# Mutating a nanobody against RecR

The starting design is a nanobody modelled against recombination protein RecR from Pseudomonadota. Its CDR3 loop runs alongside a target strand, while CDR1 and framework residues cover a neighbouring helix.

Target sequence: MRDLLDVKRDPATLCVVEAPVDVMAIEQSASFRGHYYVLMGHLSPIDGIGPEQLGLDALCERFDAGEINEVILATNPTVEGEATAYYISERARSAEITVSRIAHGVPLGGELEYTDANTLAHALSGRTVMRE

Starting nanobody: EVQLVESGGGLVQAGGSLRLSCAASGFTVSGYFFYWYRQAPGKEREWVAAIDDENTTYYADSVKGRFTISRDNSKNTVYLQMNSLKPEDTAVYYCNVLLRLEEGLYPSYWGQGTQVTVSS

The two are predicted to dock like this:
Amino acid sequence: MRDLLDVKRDPATLCVVEAPVDVMAIEQSASFRGHYYVLMGHLSPIDGIGPEQLGLDALCERFDAGEINEVILATNPTVEGEATAYYISERARSAEITVSRIAHGVPLGGELEYTDANTLAHALSGRTVMRE
Amino acid sequence: EVQLVESGGGLVQAGGSLRLSCAASGFTVSGYFFYWYRQAPGKEREWVAAIDDENTTYYADSVKGRFTISRDNSKNTVYLQMNSLKPEDTAVYYCNVLLRLEEGLYPSYWGQGTQVTVSS
């Protein structure tokens, strides 16, 4: 596995995104060196998408396994993306994981795949630890 | 065990064509997200094309209409057909895959790259 990688990956840092296109955008910046967790969606009460439908139980089991030091919540800056980030942050903090949210530079209501690589790199490097 | 090997790069005159190959081993290419990126010397890495798990294709504006990404399951290979090449297409081209290891967990794997040089 490591023989073909041109960037070492830190398995203790997990970046949570809503869709595979978000991974594409972040990988373009070459600034992130952790692993991805792809939700394939977001929490949406209107669409009936709760934590179980989004598979968050599996994510929380990974939190409880004790091998993750930091979770970066890179869901979209939308009402649904913020709600999803909040839910995950509560579970990760219960497992004593450092939780960060991508920085303010990403436009509210925008999707990550439409944000240029420099803006995403800046948002990742300037991420804010979520405290509570 | 998981490997991606790019090939097909080379020197070509402006207006020419090349087909890049991304040969996969250790997994089958069907049903995964593949991406082509490129990086010119001194420049940031740039996304070029993508093919999703349902074979829908996506392209950067700079290559739309000139480049085509495709998947051949029988050869376990993803291709990038590059037509009407320009000097600004000169770069190392990289293949990237998102595998599905477990629910939610999508590890990203890269090939070593293949050089494309377009002379004017």

Numbering is sequential along each chain, not by an antibody scheme. Binder G104 and Y106 pair with the backbone of target V38 and Y36, and binder F33, Y35, Y37, W47 and L98 face the helix spanning target P20 to Q28.

All structures and binding outcomes here are computed, not measured. Each trial mutates the incumbent, the best design so far.

## CDR3 against the helix and strand

Q: What does L98F do in trial 1?

A: It is predicted to destabilize the complex greatly and is dropped. Leucine rests against target P20 and V23, whereas the mutant cannot be placed reliably. The rigid ring may fit this spot poorly.

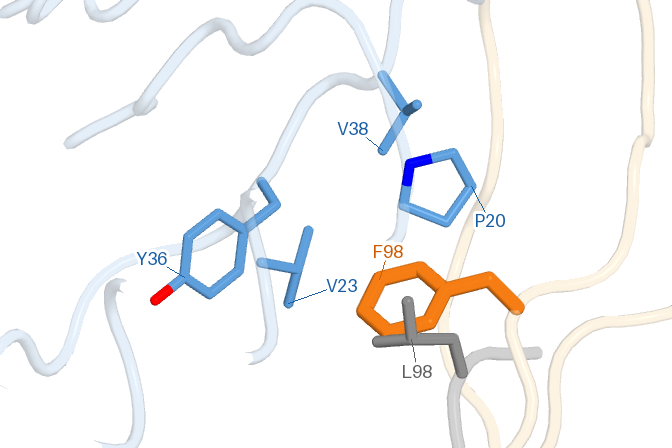
L98F near target P20, V23, Y36 and V38, with the old side chain gray, the new one orange and the target blue. These views use one predicted model apiece and draw its polar contacts as dashes; the text follows the consensus of the predictions, so the two can differ.

Q: How do G104N and L105F fare in trial 2?

A: They underperform badly in silico and are discarded. In the incumbent, G104 pairs with target V38, and L105 grazes target L14, Y36, Y37 and R62. The mutant has no dependable pose to explain the loss.

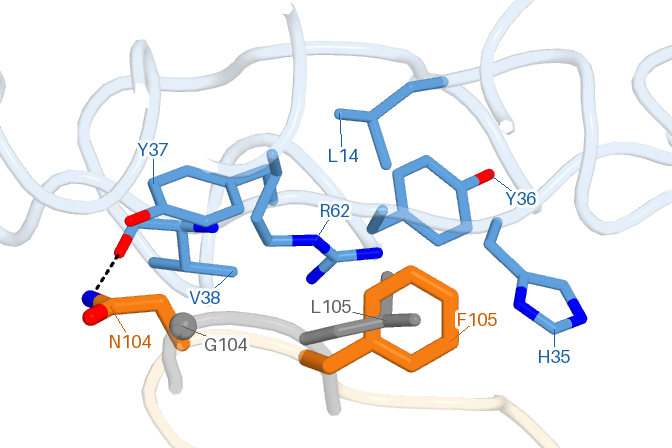
G104N and L105F near target L14, Y37, V38 and R62.

Q: What follows from G104N and P107T in trial 3?

A: This design is expected to be a much stronger binder and becomes the incumbent. N104 keeps glycine's backbone pairing, adds a hydrogen bond to the target V38 backbone and leans on target Y37. T107 brushes target R9 and H35, where proline had no steady contact.

The pose shifts, bringing binder L101 to target H35 and binder S108 to target R9, while binder Y35 loses its bond to target P20. Removing proline may let the loop settle differently, but neither mutation is tested alone.

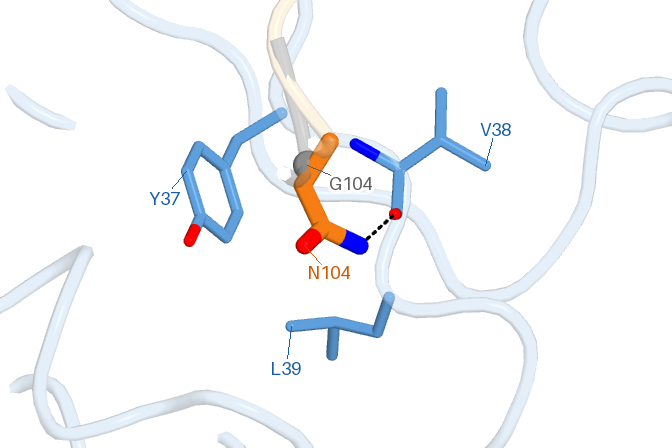
G104N beside target Y37, V38 and L39.

Q: What does L99K change in trial 4?

A: The predicted effect is neutral, so L99 stays. Neither side chain makes lasting contact with the target.

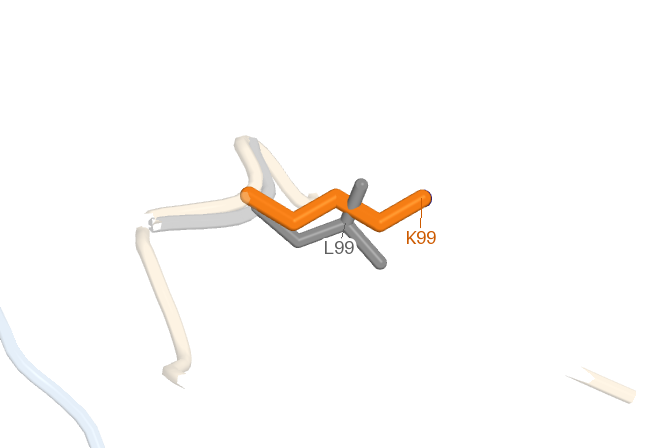
L99K, with no target residue close enough to draw.

Q: How do N96D and N104T compare in trial 5?

A: The mutant is expected to be a weaker binder and is set aside. N96 only skims target E27, but D96 puts a negative charge near that acid, suggesting repulsion. T104 keeps the pairing with target V38 but trades asparagine's extra hydrogen bond for one to target Y37. The pose shifts, and either mutation could be responsible.

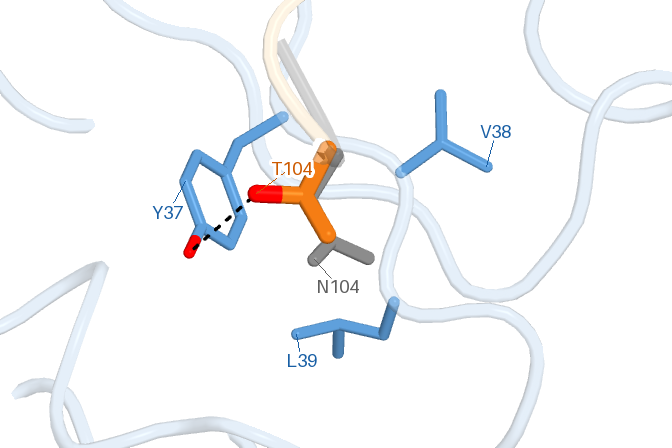
N104T beside target Y37, V38 and L39.

Q: What comes of E103P and L105F in trial 6?

A: They are predicted to stabilize the complex, and both carry forward. L105 lies against target R62; in a shifted pose, F105 also reaches target L14, Y37 and L59. P103 gives up glutamate's faint contacts with target Y37 and R62. Fuller coverage of a largely hydrophobic patch plausibly helps, though proline may also stiffen the loop.

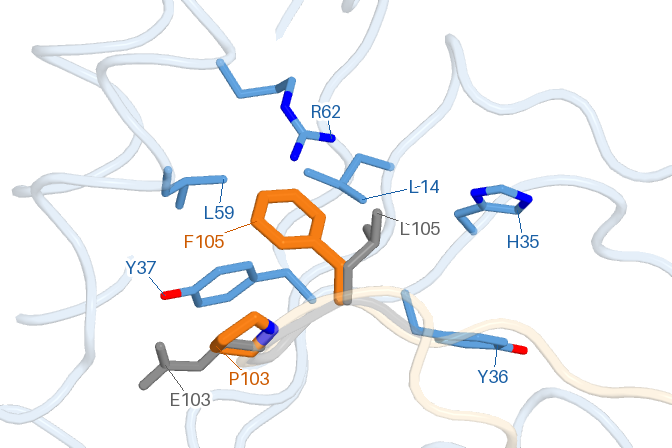
E103P and L105F near target L14, Y37, L59 and R62.

## CDR1 and CDR3 around the target helix

Q: What do F33L and L98F do in trial 7?

A: The predicted effect is strongly negative, and neither is kept. Both original residues touch target P20 and neither replacement does, although F98 still meets target V23. The pose moves, and binder W47 loses its backbone hydrogen bond to target Q28. Uncovering P20 may contribute.

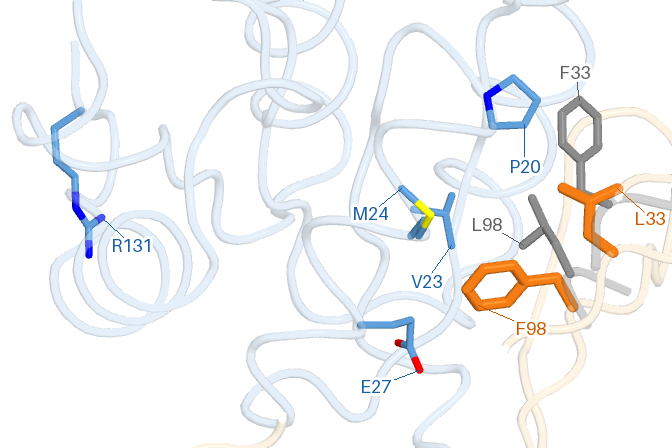
F33L and L98F near target P20, V23 and M24.

Q: How does Y32E fare in trial 8?

A: It outperforms the incumbent in silico and replaces it. Neither residue has a steady target contact. Elsewhere, binder R45 gains a backbone hydrogen bond to target Q28 and binder L101 leaves target H35, but the contacts do not clearly explain the gain.

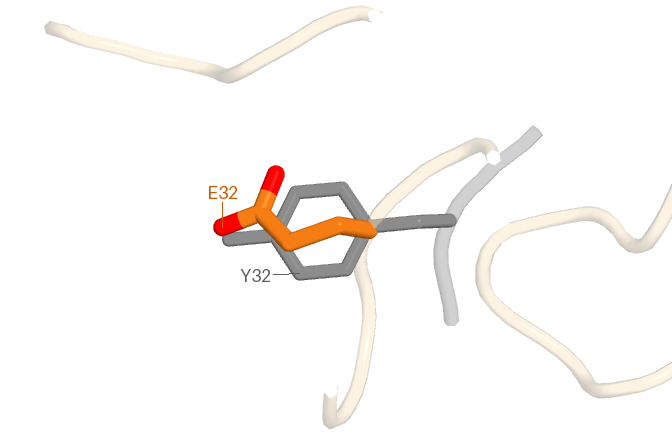
Y32E, with no target residue within drawing range.

Q: What happens with N104Y and S108Y in trial 9?

A: Predicted binding is about unchanged, and the incumbent stands. Y104 extends to target Q53, L54 and G55 but loses the extra bond to V38. Y108 adds target V23 and Y36 but loses serine's hydrogen bond to E27. Gains and losses may cancel.

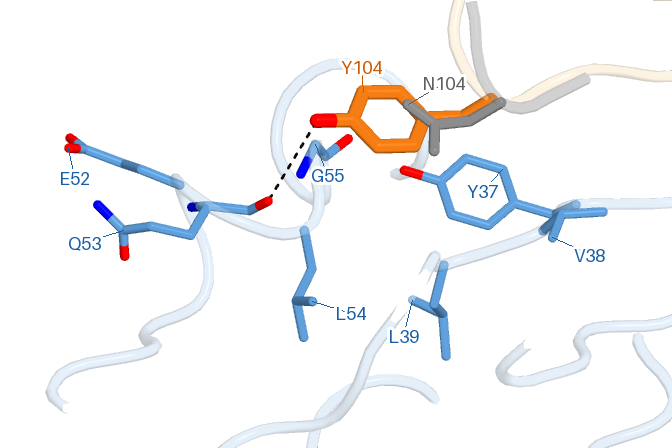
N104Y near target Y37, V38, Q53, L54 and G55.

Q: What do F33Y and S108N do in trial 10?

A: The predicted effect is positive, and both join the incumbent. Y33 covers target P20 as phenylalanine did. N108 gives up serine's hydrogen bonds to target R9 and E27, staying against E27 and adding Y36. Binder Y35 regains its bond to target P20, while binder N96 bonds to target E27 and binder Y37 settles against it. The benefit may come through these neighbours.

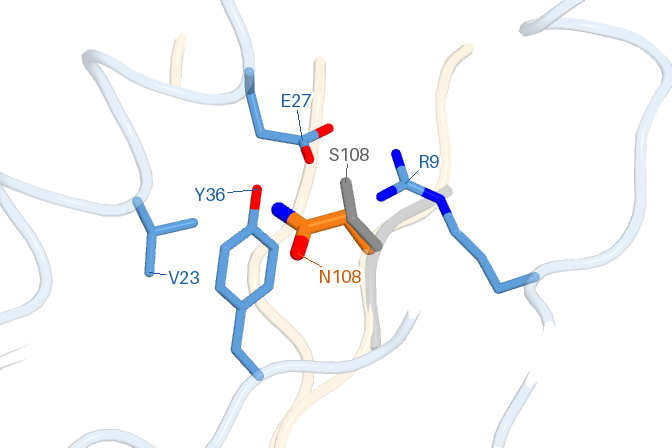
S108N among target R9, V23, E27 and Y36.

Q: How do Y33K and L98G compare in trial 11?

A: They underperform in silico and are dropped. K33 still touches target P20, but glycine has no side chain to replace leucine against P20 and V23. Binder Y35 also loses its bond to P20, and binder Y106 leaves target M40. Lost hydrophobic contact is a likely cost.

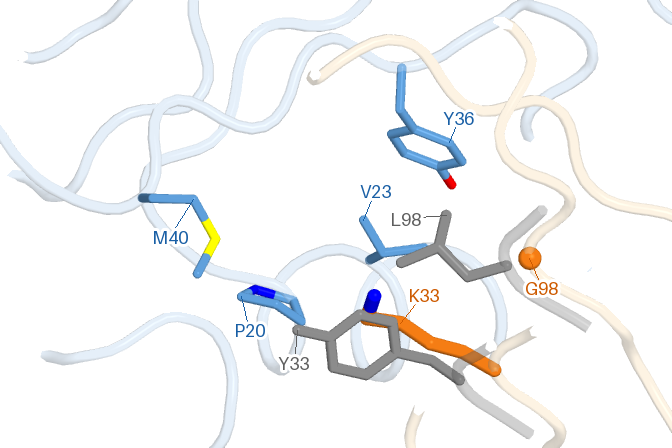
Y33K and L98G near target P20, V23, Y36 and M40.

## CDR3 along the target strand

Q: What follows from F105I and Y106H in trial 12?

A: A much weaker binder is expected, so neither is adopted. I105 keeps target L14, Y37 and R62 but misses L59. H106 keeps the backbone pairing but loses target M40, and binder T107 loses its hydrogen bond to target H35. The smaller side chains probably cover this hydrophobic surface less well.

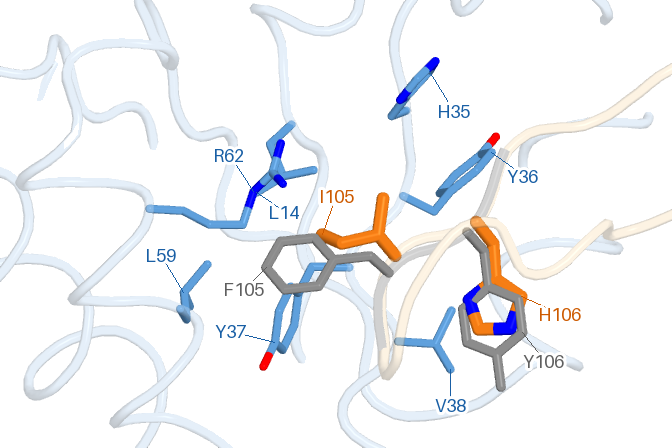
F105I and Y106H near target L14, Y36, Y37, V38 and L59.

Q: What do L98F and N104R do in trial 13?

A: They are predicted to destabilize the complex severely and are rejected. F98 keeps leucine's contacts and adds target Y36 and V38, while R104 gains hydrogen bonds to the target backbone at L39, Q53 and L54. However, binder Y35 loses its bond to target P20, and binder Y37 and N96 lose their hold on target E27. The new contacts may come at the expense of the fit on the helix.

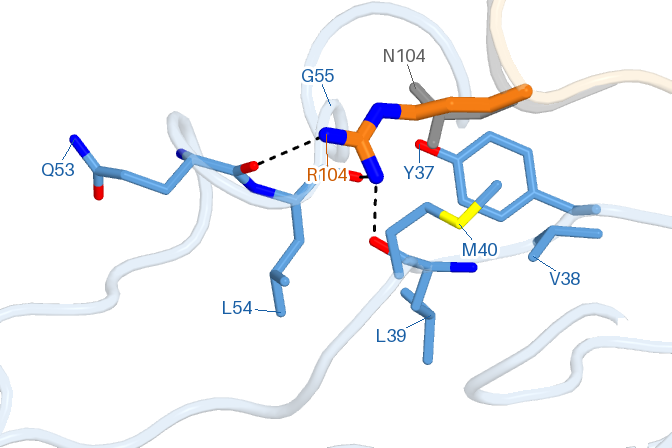
N104R near target Y37, L39, Q53 and L54.

Q: How do N104T and T107N fare in trial 14?

A: They underperform by a wide margin in silico, leaving the incumbent in place. There, N104 bonds to target V38 and T107 to target H35. The mutant's placement is too uncertain to show what replaces those bonds.

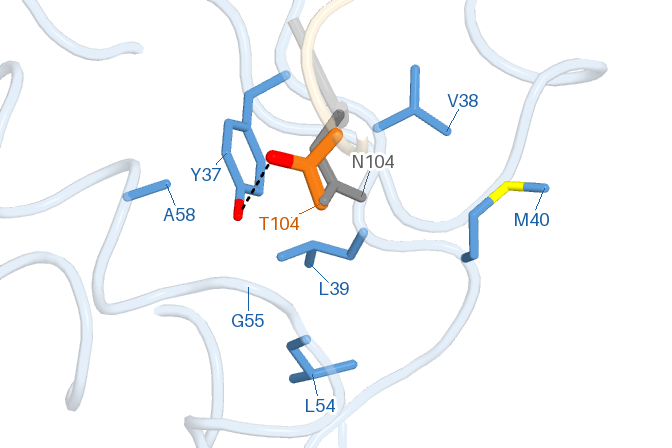
N104T near target Y37, V38, L39 and L54.

Q: What comes of T107I and N108T in trial 15?

A: The predicted effect is negative, and neither is retained. I107 touches target R9 and H35 but lacks the hydroxyl to bond with H35. T108 gains hydrogen bonds to target R9 and E27, yet binder Y37 and N96 lose their E27 interactions. Either exchange could account for the decline.

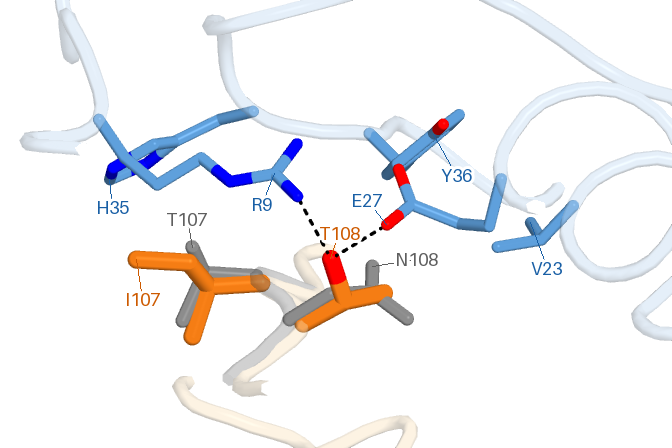
T107I and N108T near target R9, E27, H35 and Y36.

## The whole interface

The best design carries Y32E, F33Y, E103P, G104N, L105F, P107T and S108N, and is expected to be a far stronger binder than the start.

Final nanobody: EVQLVESGGGLVQAGGSLRLSCAASGFTVSGEYFYWYRQAPGKEREWVAAIDDENTTYYADSVKGRFTISRDNSKNTVYLQMNSLKPEDTAVYYCNVLLRLEPNFYTNYWGQGTQVTVSS

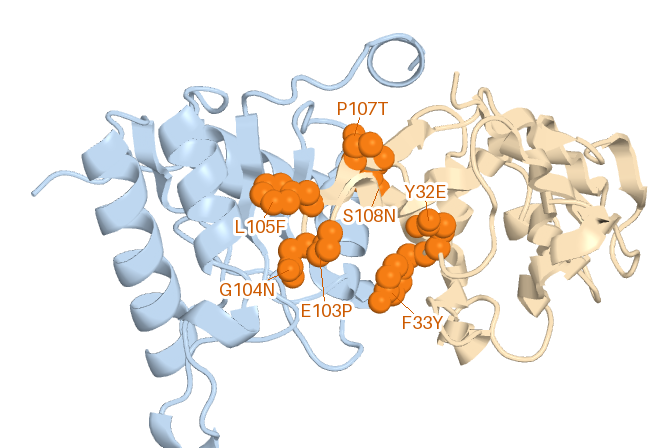
The final complex, with the target pale blue, the binder pale orange and side chains that differ from the start as orange spheres.

Along the strand, the predictions favor backbone pairing from binder positions 104 and 106 to target V38 and Y36. They favor aromatics at 105 and 106 to reach target L59 and M40, with compact hydrogen-bonding side chains beside them: asparagine at 104 and threonine at 107.

On the helix, they favor an aromatic at binder 33 and leucine at 98 over target P20, with binder Y35, Y37 and W47 holding the stretch through target Q28. Target E27 is met by uncharged partners, binder N96, N108 and W110. Away from direct contact, glutamate is preferred to tyrosine at binder 32.

The predictions disfavor phenylalanine or glycine at binder 98, an acid at 96, threonine at 104 and smaller residues at 105 and 106. Apart from L98F, these warnings rest on paired mutations, as do most of the preferences. Overall, the modelled complex rewards fitting helix and strand together more than simply adding contacts.